Student: Let's work through a binder for the DUF4031 domain-containing protein from Methylobacterium. I have both starting sequences.

Target: MSCYVDQAAFPFGRMIMCHLWADSLEELLAMVDRIGVERKWIQGHPTLSQPRFRRASWVHFDIAKCKRAAAIEAGALETDRYGAAYFDAQQRGRPAMVKRIEAKRRAAGQPADGIVRAAQGALI

Starting design, a 66-residue minibinder: MLKVTDDMFDEAFIQGVNYDFSFDEILEISENPELKRMFVEAFLIYGSSKKLFQKAFREILKKLKQ

Folding the sequences together gives this model.
Amino acid sequence: MSCYVDQAAFPFGRMIMCHLWADSLEELLAMVDRIGVERKWIQGHPTLSQPRFRRASWVHFDIAKCKRAAAIEAGALETDRYGAAYFDAQQRGRPAMVKRIEAKRRAAGQPADGIVRAAQGALI
Amino acid sequence: MLKVTDDMFDEAFIQGVNYDFSFDEILEISENPELKRMFVEAFLIYGSSKKLFQKAFREILKKLKQ
């Protein structure tokens, strides 16, 4: 079971943010404790999230670029730009979308699971 | 009239997800062909701007809720 980060993709004020999520809540909370992100910022959880964040479509954190790097060092897997949508399609049982995302990845020479692996990049 | 392909919708959906739009709201829009087309068009015009795409998305949601 793993934690995941996507690409640093969206601005929030002066920061560039990405998503952090996991296969289980336990793994997600352990990761944020380790990288110094407060648990209270969890989105999409029915009881742990603050009221303004409870209605998010999925259980995740928005984290800054520096925390993204810390998460990767702590073992989070980097995903491509499809990472969140792919996870959602799997969770909701939408196999046609899963297959289309995998085809987009294949066409771009990327792994079907969208996980970025250091051995392919070589220049860490 | 724009004919919406699965690929066009997928790209619009992925960008909406990445901008933290509600997955359930996008999927609900996609059940109505006119609103789905409007969502894809909004993506093609505004998809590189979170602010503009989000504004267009909210306008489409108003039509769904009426």

How does it sit?

Tutor: Everything here is computational: the interfaces are model-generated, and the binding effects are predictions scored from them, not measurements. In the model, the binder's helix 1 does much of the work. Its acidic D6, D7, D10 and E11 face the target's basic R81, R100 and K104, while F13, I14 and V17 lie against the target's M97, Y82 and A84. In the loop that follows, D20 hydrogen-bonds to the target's H19 but sits near its D62, a like charge. On helix 2, F23 covers S57, W58 and D88, D24 pairs with R92, and L27 rests on R94.

Student: The first mutation is S22N. S22 is in the binder's loop and only grazes the target's S57. What's the verdict?

Tutor: Favourable: predicted binding improves, so S22N joins the parent. N22 now hydrogen-bonds to the backbone of the target's R55. Probably the larger amide side chain reaches a polar partner that serine doesn't.

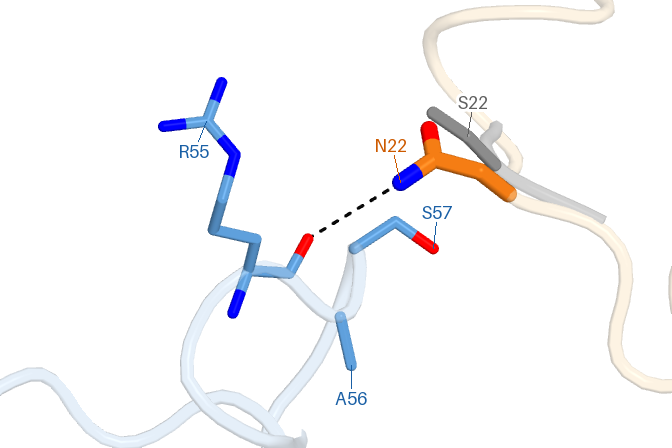
Close-up of S22N near the target's R55, A56 and S57, with the old side chain gray, the new one orange and the target's residues blue. In every panel, a dashed line is a polar contact in that particular model; some don't hold up in repeat predictions, and the text doesn't count them.

Student: Next is D10N. In the parent, helix 1's D10 packs against the target's R100 and K104 and forms a salt bridge with R100. Is it correct to say that this candidate outperforms the parent?

Tutor: Incorrect; it is predicted to underperform by a wide margin, and D10 stays. The model gives no reliable placement for this variant, so there are no new contacts to read. A likely reason is the lost negative charge: asparagine is similar in size but can't form a salt bridge with R100.

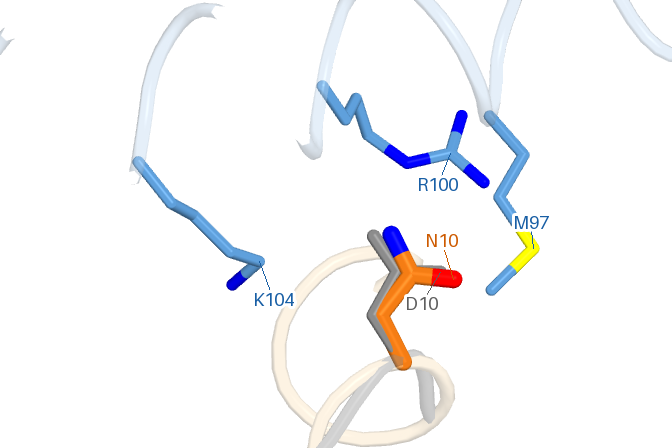
D10N laid onto the earlier design's pose, with the target's M97, R100 and K104.

Student: Same position, different residue: D10P, again replacing the partner of the target's R100. Does it favour or disfavour binding?

Tutor: It strongly disfavours binding, according to the prediction, and the parent is unchanged. Again no dependable pose comes out. Proline removes the charge and also tends to disrupt a helix, so both effects may contribute.

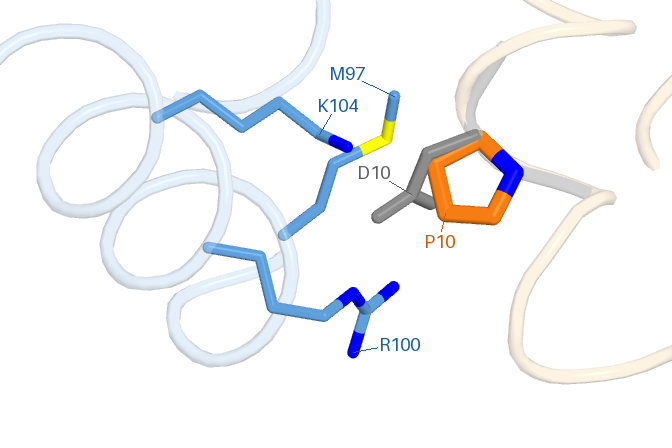
D10P laid onto the earlier design's pose, with the target's M97, R100 and K104.

Student: Now E11F. E11, one residue along helix 1, makes salt bridges with the target's R81 and K104. Does the mutation raise predicted binding?

Tutor: It doesn't; it lowers it severely, so E11 is kept. The variant's interface isn't modelled with confidence. Presumably an uncharged aromatic ring is a poor substitute for an acid between two basic residues.

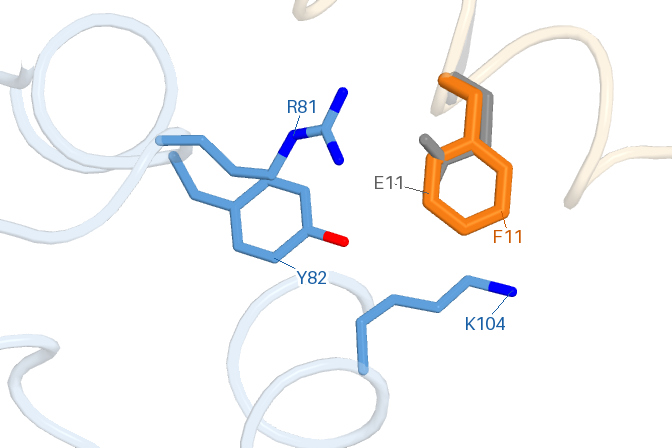
Close-up of E11F near the target's R81, Y82 and K104.

Student: Then I14M, at the helix 1 residue that packs against the target's Y82. Should this candidate be considered a downgrade from the parent?

Tutor: Yes, a plain downgrade by prediction, and I14 stays. Yet M14 still meets Y82 and adds the target's A85 and I101. The contacts don't explain the loss; more neighbours evidently needn't mean a better predicted interface.

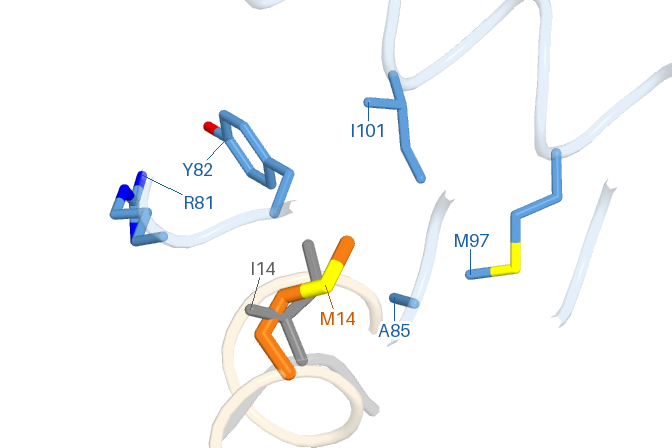
Close-up of I14M near the target's R81, Y82, A85, M97 and I101.

Student: Here's a double, D7N/E11Q. D7 pairs with the target's K104, and E11 with R81 and K104. What's the verdict?

Tutor: Unfavourable, with much weaker predicted binding; both acids remain in the parent. No trustworthy pose is available for the pair. Both replacements are neutral, so the lost attraction to the target's basic residues is a reasonable suspect, though this candidate can't divide the blame between them.

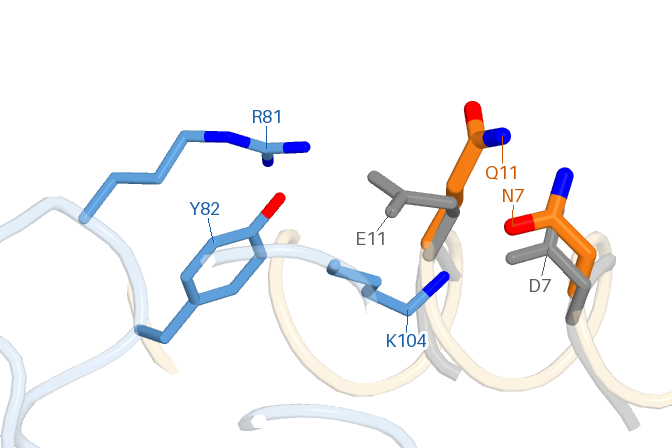
D7N/E11Q laid onto the earlier design's pose, with the target's R81, Y82 and K104.

Student: Another double, Y19A/K50Q. Y19 ends helix 1 and K50 is on helix 4; in the parent both only brush the target's F10. Does this variant outperform the parent?

Tutor: Incorrect; predicted performance is on par, and the parent carries on without the change. A19 has no steady contact with the target, while Q50 lightly touches F10 and P11. Since neither original side chain was doing much there, there was probably little to lose.

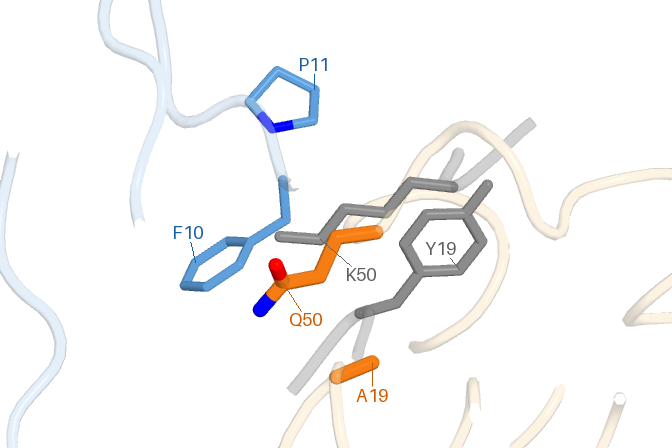
Close-up of Y19A/K50Q near the target's F10 and P11.

Student: Back to position 10 with D10E, which keeps the acid that pairs with the target's R100. Does it favour or disfavour binding?

Tutor: It disfavours binding in the prediction, though less drastically than D10N or D10P, so D10 stays. E10 keeps R100 and even adds a salt bridge to K104. Charge alone isn't enough, then; perhaps glutamate's extra length fits less well here.

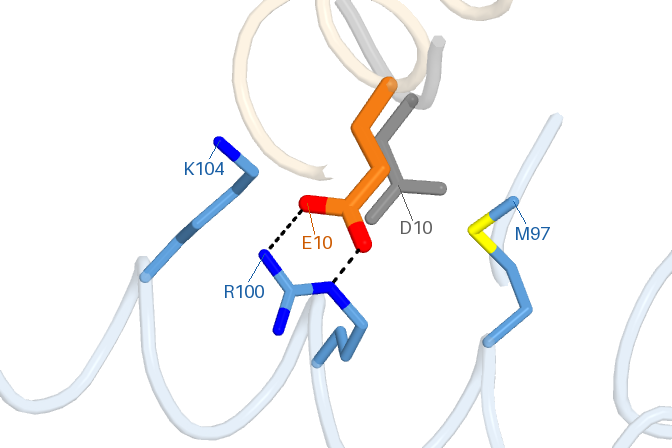
Close-up of D10E near the target's M97, R100 and K104.

Student: N22S/F23Y comes next. N22 holds the backbone of the target's R55. F23, at the start of helix 2, packs on S57, W58 and D88, and its own backbone hydrogen-bonds to S57. Does the double raise binding?

Tutor: It doesn't; predicted binding is lower, and neither mutation is kept. S22 is back to grazing S57. Y23 shifts to the target's D88, A89, R92 and R94, while the binder's D24 gains a salt bridge with R94. The lost hydrogen bonds may outweigh those gains, but the two mutations can't be separated.

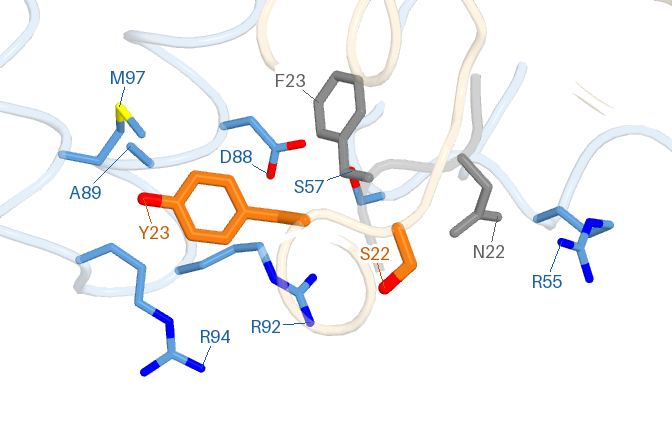
Close-up of N22S/F23Y near the target's R55, S57, D88, A89, R92, R94 and M97.

Student: What about F23M alone, with N22 in place? It swaps that same aromatic, over the target's S57, W58 and D88, for a flexible chain. Is the candidate a downgrade from the parent?

Tutor: No, an upgrade, and a large one by prediction, so M23 enters the parent. The backbone hydrogen bond to S57 survives, as does packing on W58 and D88. Nearby, the binder's D20 now packs on F10 and D24 on S57. Methionine's flexibility may let the surroundings settle better, but these modest changes don't fully account for so large a gain.

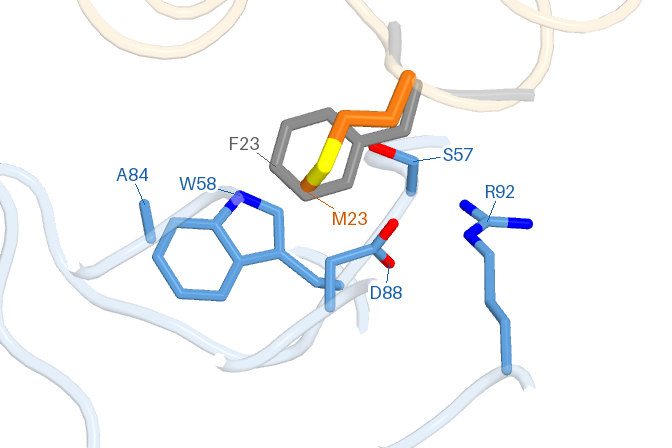
Close-up of F23M near the target's S57, W58, A84, D88 and R92.

Student: Now the loop: D20Q. D20 packs on the target's F10 and hydrogen-bonds to H19 and H60, despite D62 being close by. What's the verdict?

Tutor: Unfavourable, with much weaker predicted binding; D20 stays. Q20 hydrogen-bonds to D62 instead, and the contacts with both histidines go. Relieving the like charge evidently doesn't pay for losing them.

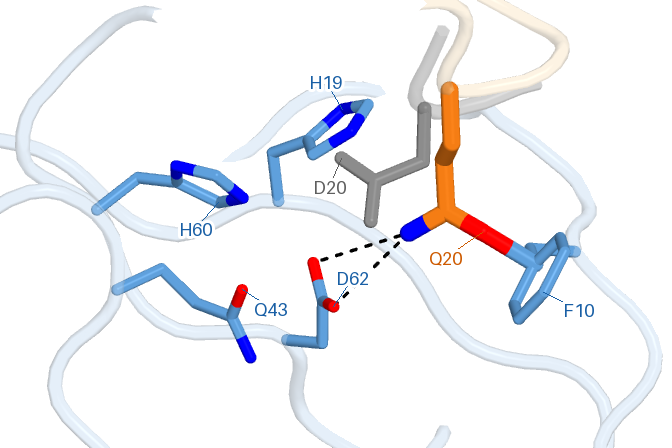
Close-up of D20Q near the target's F10, H19, Q43, H60 and D62.

Student: Then D20R should suit the target's D62 even better, though it too gives up the aspartate that holds H19 and H60. Does it outperform the parent?

Tutor: Incorrect; it is predicted to underperform badly, and it isn't carried forward. R20 does form a salt bridge with D62, but the histidine hydrogen bonds vanish. So do helix 1 contacts: V17 with the target's A84, and N18 with A8 and the backbone of R81. The large side chain may be disturbing its surroundings.

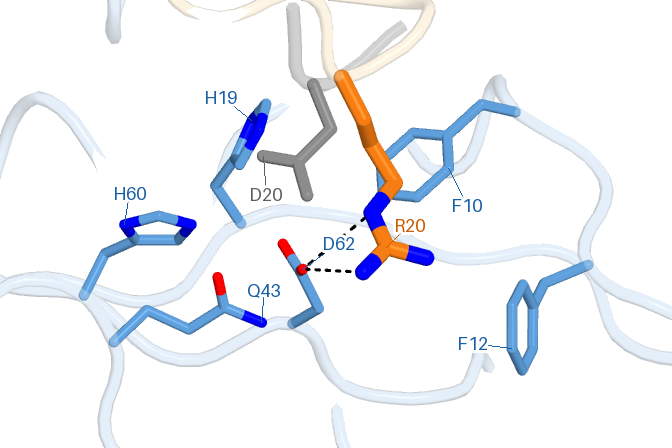
Close-up of D20R near the target's F10, F12, H19, Q43, H60 and D62.

Student: On to D6S, at the start of helix 1, where D6 packs on the target's R100 and forms a salt bridge with it. Does this favour or disfavour binding?

Tutor: It does neither, by prediction, so D6 remains in the parent. S6 still packs on R100 without the salt bridge. Perhaps that charge is partly redundant, since D10 also pairs with R100.

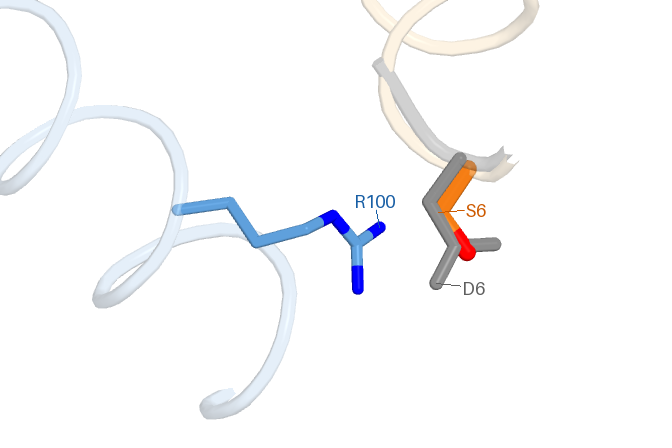
Close-up of D6S near the target's R100.

Student: And D6Q, which also removes D6's charge beside the target's R100 but keeps a longer side chain? Does it raise binding?

Tutor: It does, plainly, in the prediction, and Q6 joins the parent. The listed contact is the same as serine's, packing on R100 with no salt bridge. Glutamine's greater length may cover the arginine better, but that is only a guess.

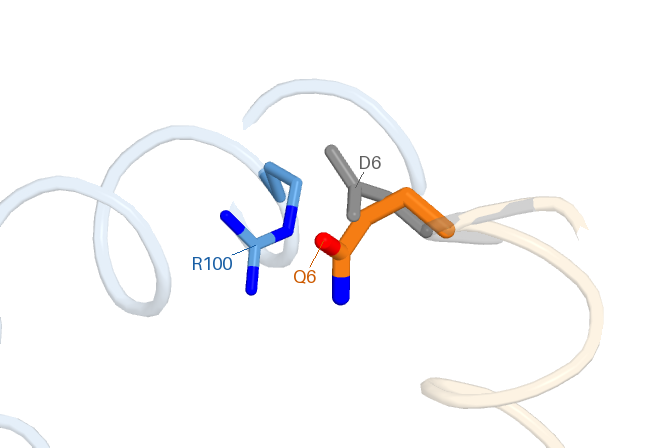
Close-up of D6Q near the target's R100.

Student: Next, V17I adds a little bulk where helix 1's V17 packs on the target's A84. Is this a downgrade from the parent?

Tutor: Yes, a predicted downgrade, so V17 stays. I17 moves onto the target's A85, and the binder's F13 loses its own contact with A85. Isoleucine is probably slightly too big for this spot.

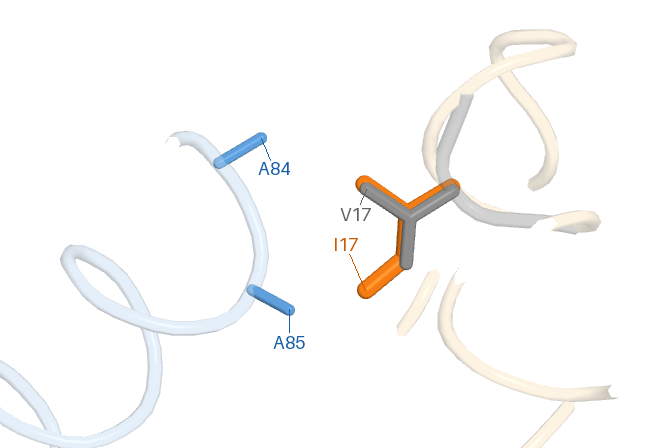
Close-up of V17I near the target's A84 and A85.

Student: Now the double F13V/L27F. F13 on helix 1 packs on the target's A85 and M97; L27 on helix 2 only skims R94. What's the verdict?

Tutor: Favourable: predicted binding improves, and both mutations enter the parent. V13 keeps M97, while F27 packs on R94 and M97. I14 and V17 now reach A85, and V17 also reaches W58. Some contacts go: D20 with F10, M23 with W58, and K50 with the backbone of P11. Moving bulk from position 13 to position 27 may suit this surface, but neither mutation can claim the gain alone.

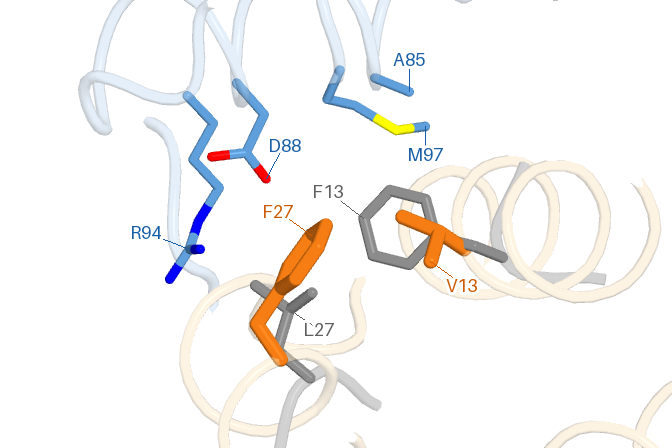
Close-up of F13V/L27F near the target's A85, D88, R94 and M97.

Student: And D20Y, in that new parent? D20 still hydrogen-bonds to the target's H19 and H60, close to D62. Does the candidate outperform the parent?

Tutor: Incorrect; it is predicted to underperform, and D20 stays. Y20 packs on H19, H60 and D62 and hydrogen-bonds to D62, but not to the histidines. As with glutamine and arginine, contact with D62 doesn't seem to replace aspartate's interactions.

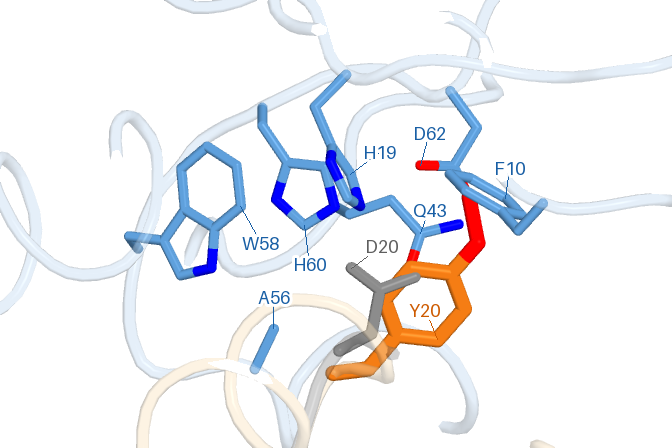
Close-up of D20Y near the target's F10, H19, Q43, A56, W58, H60 and D62.

Student: So which design is best overall?

Tutor: The parent as it now stands, carrying D6Q/F13V/S22N/F23M/L27F. It is predicted to bind far better than the starting design, though whether it really binds is unknown.

Final design: MLKVTQDMFDEAVIQGVNYDFNMDEIFEISENPELKRMFVEAFLIYGSSKKLFQKAFREILKKLKQ

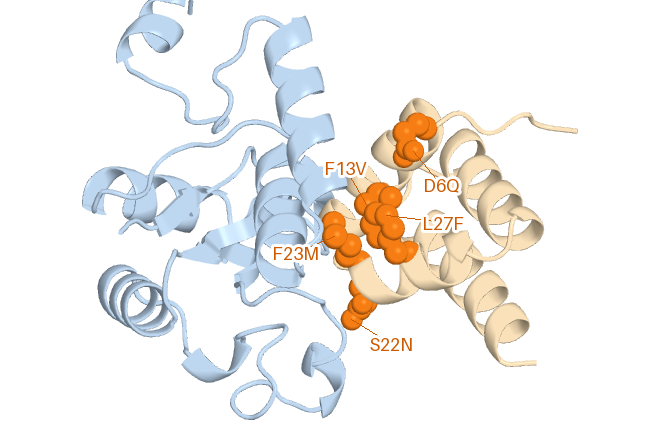
The whole final complex, target pale blue and binder pale orange, with the side chains that differ from the start as orange spheres.

Student: What does this target want from a binder?

Tutor: The predictions favor acids on helix 1 facing the target's R81, R100 and K104. Position 10 wants aspartate specifically, and position 11 shouldn't become phenylalanine. D7 probably matters too, but it was changed only together with E11. Position 6 is different: it needs no charge, and glutamine does best.

Between the charges, keep hydrophobic side chains of the right size: isoleucine at 14 and valine at 17. Valine at 13 with phenylalanine at 27 works as a pair, with the credit unresolved.

In the loop, keep D20 for the target's H19 and H60, and don't chase D62 with glutamine, arginine or tyrosine. Asparagine at 22 reaches the backbone of R55, and methionine at 23 is strongly preferred to phenylalanine. Positions 19 and 50 look tolerant, at least when changed together. Above all, don't judge a mutation by its contacts alone: I14M and D10E both gain some, yet are predicted to bind less well.